Nanobody edits against a protein kinase domain-containing protein

The target is a protein kinase domain-containing protein from Euteleostomi: MPFGCISVRNEKTYNCFSDITDKYEIGQLLCAKEFCEICLAREMQTDRVYVCKKFLKKDGRKVRRAAKNEIMILKMVNHPNILQLIDTFETKKEFYIIQELATGRRCI

The starting nanobody, numbered sequentially along its chain: QVQLQESGGGLVQPGGSLRLSCAASGDISSFWLTGWYRQSPGKQRELVATILSNGATIHVYSVKGRFTISRENAKNAWYLQMNSLKPEDTGVYYCHASGRGGRDSWGQGTQVTVSS

Predicted complex (target, then binder):
């Protein structure tokens, strides 16, 4: 679903357990943040590389809430200063947010 | 299975420089990520820098302006130029590669010690 037009019901945004590995290869951990782990994801059909934020459900209610809130906000916002939401997934153990990777040299 | 071997580690004074090299036993052109991680005693292994196959780079903030990652596909190698070294940079440095199909490779590690 294109960003900028957001459905209030999000059932199709949280695809089944295997959907992320059908579309992306997830790279090694780059860094851990308070609520998520940052890695890169390669879209297999296009070879495009994105930022992947992984939220571990086992890390508790605050982490699960942070993931759901960030997904909801990113689906509602179309702003030039916010890197675009590309995809979201939910598995038994994780939430995933896939966002645009800024071009060039980057620090994290 | 591609094998990775680090070189260039050693003992250096604070403010000094080292250049780490990772030599791969085979073609690296299909690796979509190649990078460097480090592990200090008692700590988890952490990213230092990674370079994508398209040349884009990511460095952690703690090495900003001091370390530079680079990659040479023709030589099956990538490098970490480490300048202005600090004692907190001490640790074992590992090269790492992500290949397609979930094939990750790690080197054995090279010791970097920054001490007066």
């Amino acid at each position: 679903m294109p960003f900028g037009c957001i459905s209030v019901r999000n059932e199709k945004t949280y695809n089944c357990f295997s959907d992320i590995t059908d579309k992306y290869e997830i790279g090694q951990l780059l860094c851990a943040k308070e609520f998520c782990e940052i890695c890169l994801a390669r879209e297999m059909q296009t070879d495009r590389v994105y930022v992947c934020k992984k939220f571990l459900k086992k890390d508790g209610r605050k982490v699960r809430r942070a993931a759901k809130n960030e997904i909801m906000i990113l689906k509602m916002v179309n702003h030039p200063n916010i890197l675009q939401l590309i995809d979201t997934f939910e598995t038994k153990k994780e939430f995933y947010i896939i966002q645009e990777l800024a071009t060039g040299r980057r620090c994290i | 299975q591609v094998q990775l071997q680090e070189s260039g580690g050693g003992l250096v004074q604070p403010g000094g420089s080292l250049r780490l090299s990772c030599a791969a036993s085979g073609d690296i052109s299909s690796f979509w990520l190649t990078g460097w991680y480090r592990q200090s005693p008692g700590k988890q292994r952490e990213l230092v820098a990674t370079i994508l196959s398209n040349g884009a780079t990511i460095h952690v903030y703690s090495v900003k302006g001091r370390f530079t990652i680079s990659r040479e596909n023709a030589k099956n190698a990538w490098y970490l130029q480490m300048n202005s070294l600090k004692p907190e940079d001490t640790g074992v440095y590992y090269c790492h590669a992500s290949g397609r199909g979930g094939r990750d490779s790690w080197g054995q590690g090279t010791q970097v010690t920054v001490s007066s």

All structures and binding effects described here come from computer modelling, and none has been measured.

1. W32N/L33V is a poorer predicted binder than the starting design, which stays the running best. In the binder's CDR1, Trp32 lies across target Ile26, Gly27, Leu40, Ala41, Arg42 and Val49. Asn32 trades all that for a hydrogen bond to the backbone of target Asp47, while Val33 still reaches target Leu40 as Leu33 does. Uncovering a largely nonpolar patch is the likely cost, although the two edits are not tested separately.

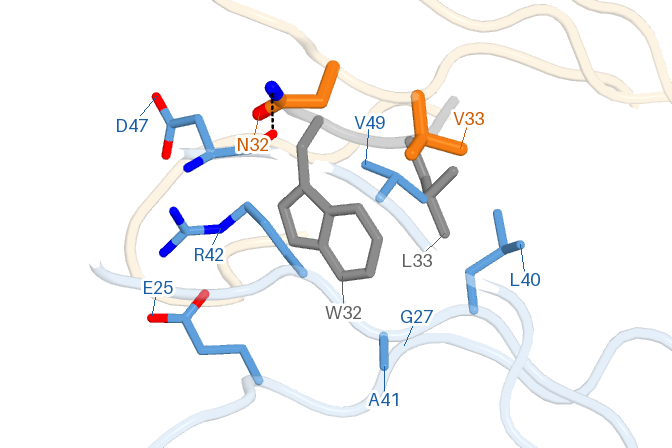
W32N/L33V near target Gly27, Leu40, Arg42, Asp47 and Val49, with old side chains gray, new ones orange and target residues blue. The close-ups each come from a single predicted structure, whose polar contacts are dashed; some don't hold up in repeat predictions, and the text doesn't count them.

2. S98E is predicted to impair binding and is dropped. Ser98, in the binder's CDR3, has no lasting contact with the target, whereas the longer glutamate hydrogen-bonds to the backbone of target Gln28. Meanwhile binder Leu33 loses touch with target Leu40. The new bond may not repay that lost packing and the cost of drawing a carboxylate out of water.

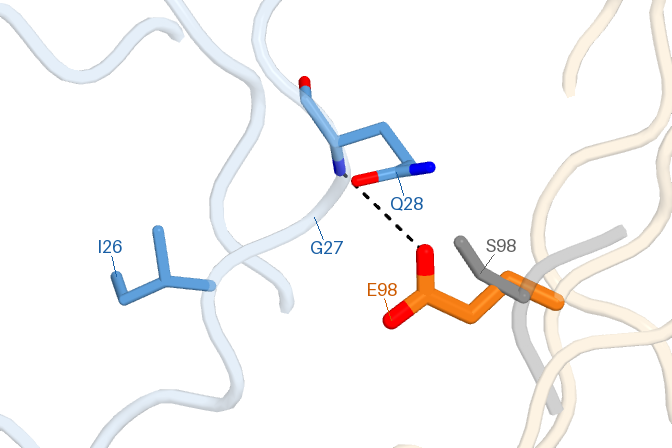
S98E beside target Ile26, Gly27 and Gln28.

3. R100A gives a poorer predicted binder, so the arginine stays. This CDR3 residue forms a salt bridge with target Asp47 and rests against target Arg42, despite their shared positive charge. Alanine only grazes target Glu25 and Arg42. The salt bridge and the long side chain's packing appear to be worth more than relief from the repulsion.

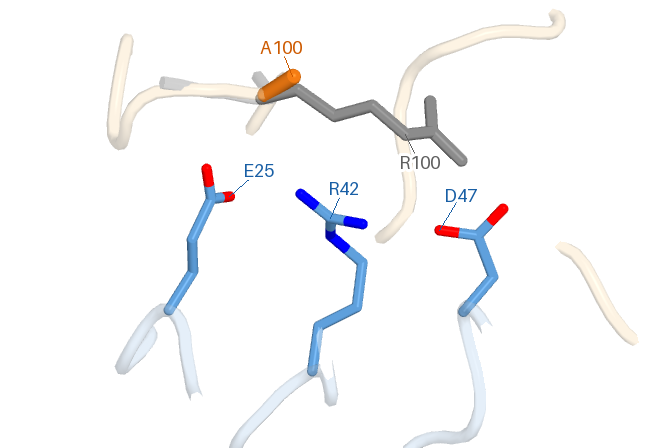
R100A with target Glu25, Arg42 and Asp47.

4. D104A is predicted to improve binding, and this candidate becomes the running best. Asp104 in CDR3 only brushes target Gln28, and alanine makes no persistent contact, so direct contacts do not explain the gain. Removing a charge at the interface rim, or changing how the loop sits, might contribute.

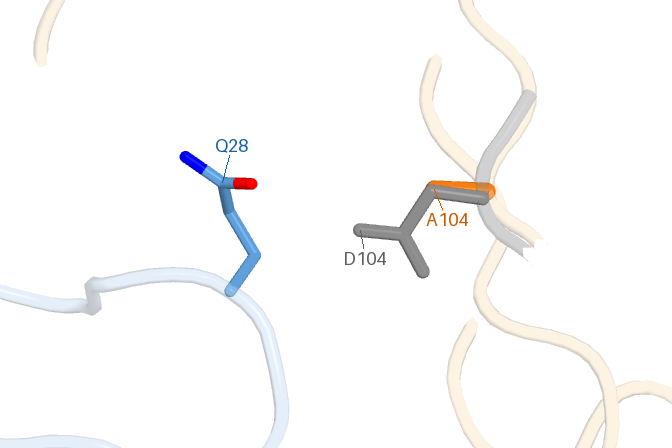
D104A near target Gln28.

5. S98E/G102R, made with Ala104 in place, is a poorer predicted binder than the running best. Binder Ser98 now skims target Gln28, and Glu98 goes further, bonding to its backbone and leaning on target Gly27. Further along CDR3, Gly102 lightly touches target Glu25, while Arg102 grazes Glu25 and Ile26 without forming a salt bridge. Either edit could be responsible, and neither is kept.

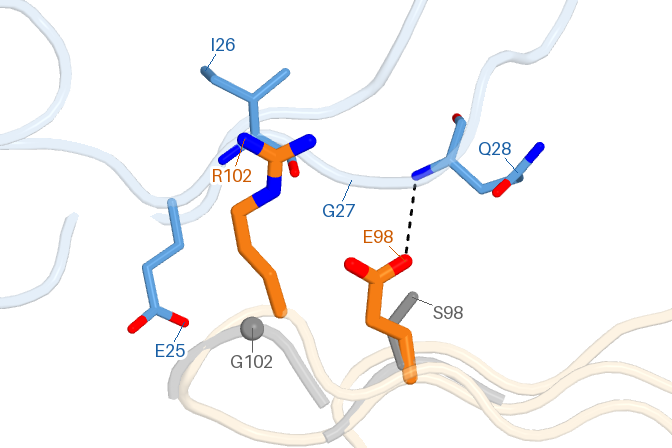
S98E/G102R along target Glu25, Ile26, Gly27 and Gln28.

6. S30T/S98E is predicted to impair binding and is set aside. CDR1 position 30 stays clear of the target as either serine or threonine. Glu98 sits against target Gly27 and Gln28 and makes its backbone hydrogen bond. Gln28 also gains contacts with binder Leu33 and Thr50 but loses binder Trp106. The surroundings of this glutamine seem to rearrange, and added contacts do not guarantee a better fit.

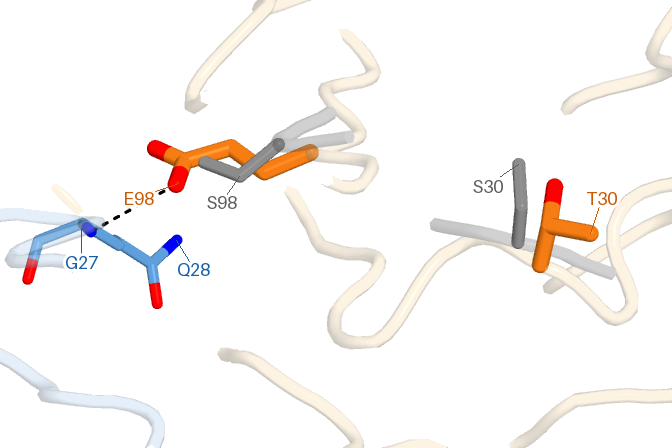
S30T/S98E with target Gly27 and Gln28.

7. A56V/A104V leaves predicted binding about the same, and the running best stands. In CDR2, Ala56 brushes target Gly104, and valine extends that faint contact to target Leu101. Binder Val104, like the alanine it replaces, has no stable partner on the target. The extra nonpolar bulk apparently finds little to bury itself against.

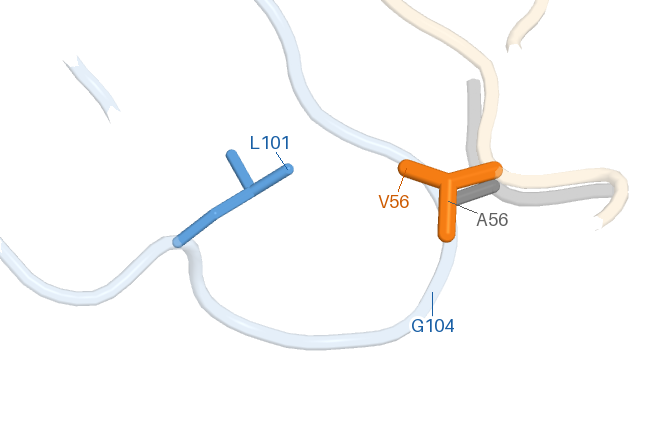
A56V near target Leu101 and Gly104.

8. H96F/G101R yields a poorer predicted binder and is not carried forward. In CDR3, His96 packs against target Gln28, which phenylalanine hardly reaches. Arg101 preserves the hydrogen bond from Gly101 to target Glu25, since that bond uses the binder's backbone. The looser contact at position 96 is a plausible cause, but a cost from replacing the flexible glycine cannot be excluded.

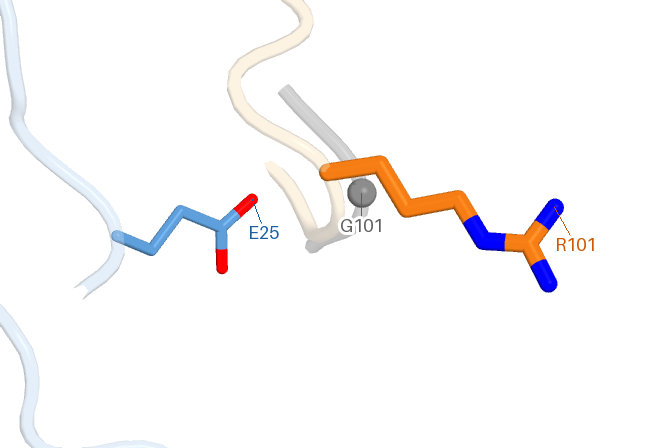
G101R beside target Glu25.

9. I58R/R100S is predicted to impair binding severely, and both edits are discarded. In the running best, Ile58 of CDR2 nestles against target Leu40 and Ile108, and binder Arg100 pairs with target Asp47. The edited nanobody cannot be placed reliably on the target, so its contacts are unknown. Putting a charge into a hydrophobic site while removing a salt bridge probably undermines two parts of the interface together.

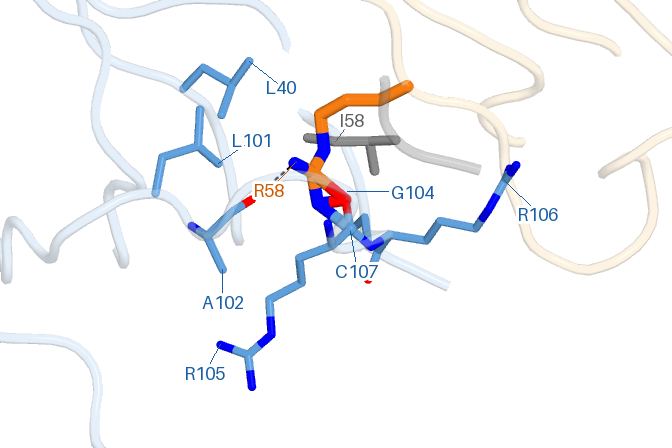
I58R among target Leu40, Leu101, Arg105, Arg106 and Cys107.

10. S98E, now alone on the Ala104 background, is a much poorer predicted binder and is not kept. Where serine skims target Gln28, glutamate manages only glancing contact with Gly27 and Gln28, without the backbone hydrogen bond. Target Gln28 gains hydrogen bonds from binder Tyr37 and Thr50 and contact with Leu33, but parts from binder Trp106. An unsatisfied carboxylate may be costly here, though the contacts do not fully explain so large a drop.

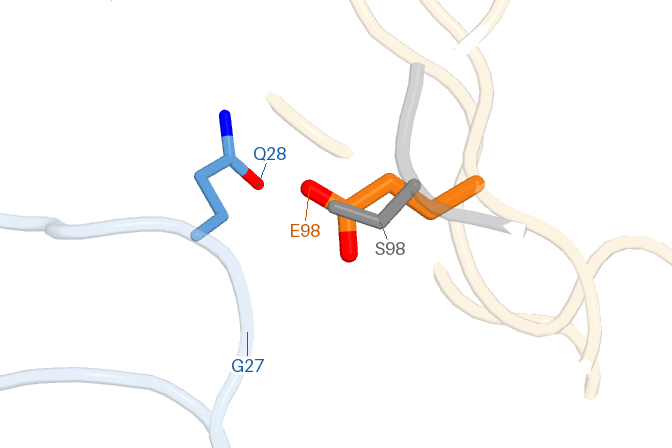
S98E next to target Gly27 and Gln28.

11. H59D/G101N is predicted to impair binding, leaving the running best unchanged. His59 in CDR2 makes backbone-to-backbone hydrogen bonds with target Arg106 and Ile108. Aspartate retains these and adds a salt bridge to target Arg105, while binder Asn101 keeps the backbone bond to target Glu25. These contacts do not account for the loss. In general, an exposed salt bridge can be worth little because water already stabilizes both charges.

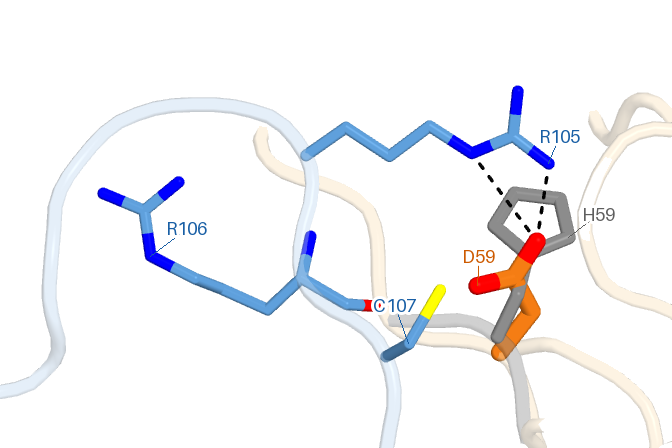
H59D alongside target Arg105, Arg106 and Cys107.

12. L52Y/G102K makes a far poorer predicted binder and is dropped. Leu52 in CDR2 normally fits against target Leu40 and Val49, while binder Gly102 just reaches target Glu25. No trustworthy arrangement of the complex emerges for this candidate. Tyrosine may be too bulky for the leucine's site, or lysine may disturb a loop shape that depends on glycine.

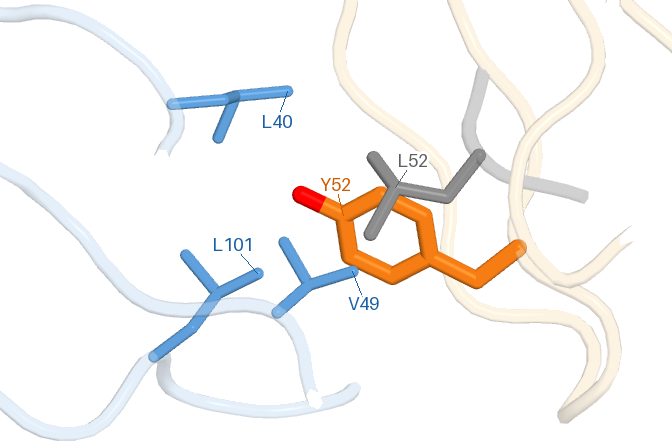
L52Y with target Leu40, Val49 and Leu101.

13. L52V/G101K has little effect on predicted binding and is not adopted. The shorter Val52 gives up target Leu40 but holds on to Val49, and Lys101 maintains the backbone bond to target Glu25. Unless the two effects cancel, this suggests that position 52 accepts a smaller aliphatic residue and that position 101 can carry a long side chain.

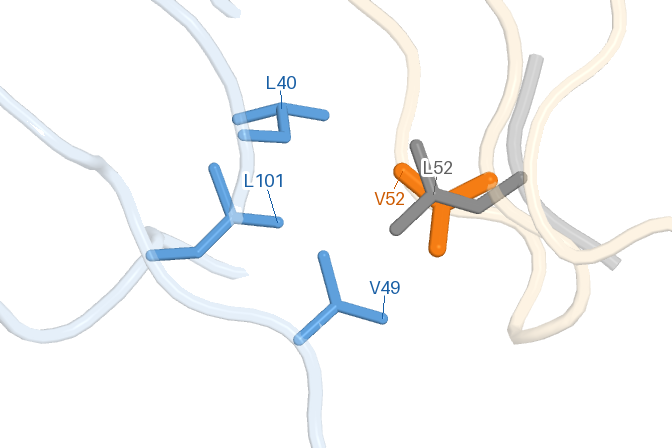
L52V with target Leu40, Val49 and Leu101.

14. S98G/G99F is predicted to impair binding greatly, so both original residues stay. Binder Ser98 and Gly99 make only marginal contact with target Gln28 and Glu25, respectively, yet the edited nanobody has no dependable modelled position on the target. Losing such light contacts seems insufficient as a cause. Moving a glycine and introducing a large ring may instead distort CDR3 or crowd the interface.

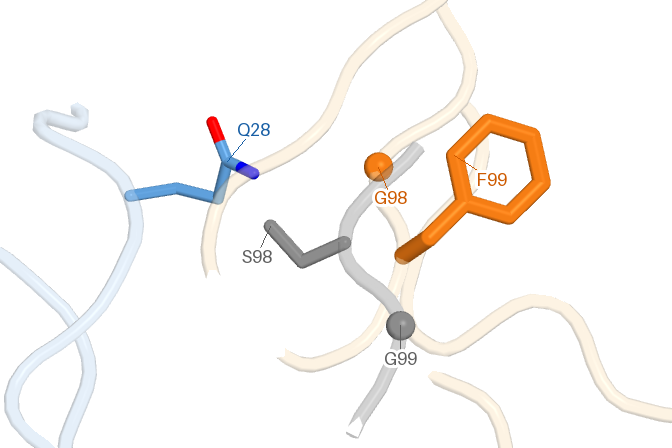
S98G/G99F near target Gln28.

15. I58N is a poorer predicted binder, and isoleucine is retained. Asparagine still touches target Ile108 but loses Leu40. The backbone hydrogen bonds from binder Thr57 to target Arg106, and from binder His59 to target Arg106 and Ile108, also disappear. Because this edit comes alone, it suggests that hydrophobic packing at position 58 holds the neighbouring backbone against the target strand.

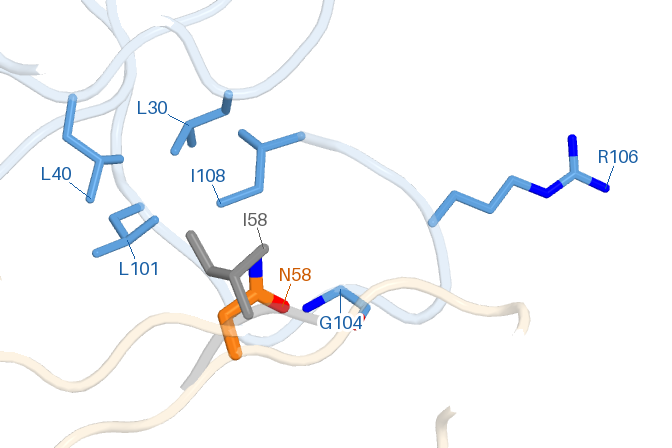
I58N among target Leu30, Leu40, Arg106 and Ile108.

16. A56V leaves predicted binding essentially unchanged, so Ala56 stays. Alanine's light touch on target Gly104 spreads to Leu101 and Ala102 with valine, but none of it becomes firm packing. Position 56 looks peripheral. Comparison with candidate 7 also implies that A104V does little while position 98 is serine.

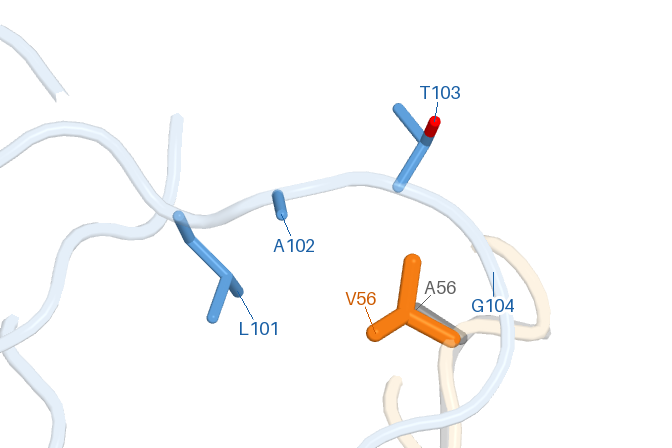
A56V beside target Leu101, Ala102, Thr103 and Gly104.

17. S98E/A104V is predicted to improve binding, and both edits enter the running best. In place of serine's faint contact, Glu98 packs against target Gly27 and Gln28 and hydrogen-bonds to the Gln28 backbone. Binder Leu33 shifts from target Leu40 to Gln28, which framework Leu47 also reaches. Framework Tyr37 hydrogen-bonds to Gln28, giving up its packing there and its bond to the target Leu29 backbone. Val104, like Ala104, makes no steady target contact. Since S98E alone is unfavourable and A104V appears neutral, the benefit seems to require the pair. Valine may help shape CDR3 to seat the glutamate, but the contacts do not establish this.

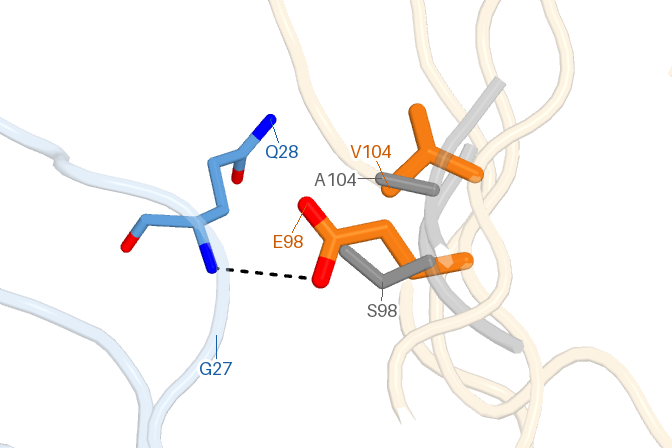
S98E/A104V with target Gly27 and Gln28.

The best design overall is candidate 17, which differs from the start by S98E/D104V: QVQLQESGGGLVQPGGSLRLSCAASGDISSFWLTGWYRQSPGKQRELVATILSNGATIHVYSVKGRFTISRENAKNAWYLQMNSLKPEDTGVYYCHAEGRGGRVSWGQGTQVTVSS

It is a better predicted binder than the starting nanobody, and its interface is modelled with moderate confidence.

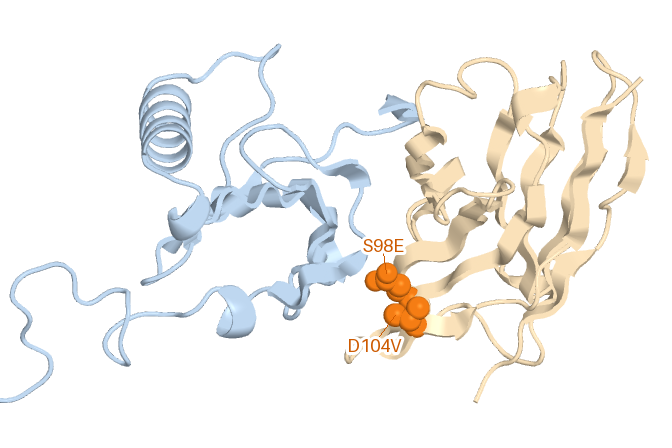
The whole final complex, with the target pale blue, the binder pale orange and the S98E/D104V side chains as orange spheres.

For this target, the predictions favor a binder that covers the nonpolar surface around target Leu30, Leu40, Val49 and Ile108. That points to a large aromatic residue at binder position 32, a modest aliphatic one at 52 and a hydrophobic one such as isoleucine at 58. Ile58 appears to support the backbone pairing of binder Thr57 and His59 with the target strand from Arg106 to Ile108, a pairing that binder Tyr61 extends.

On the polar side, the predictions favor binder Arg100 opposite target Asp47, and a CDR3 backbone that can hydrogen-bond to target Glu25 through positions 101 and 102. Binder Leu33, Tyr37, Leu47, Thr50 and Glu98 gather around target Gln28, but among the combinations tried, Glu98 is favored only alongside Val104.

The predictions argue against polar or charged residues at binder position 58 and against shortening Arg100. Shrinking Trp32 and placing aromatic residues at 52 or 99 also look risky, as do H96F, H59D and basic residues at 102, though that evidence comes only from paired edits. A new hydrogen bond or salt bridge is not enough reason to keep an edit, since its predicted value can depend on residues that make no lasting contact with the target.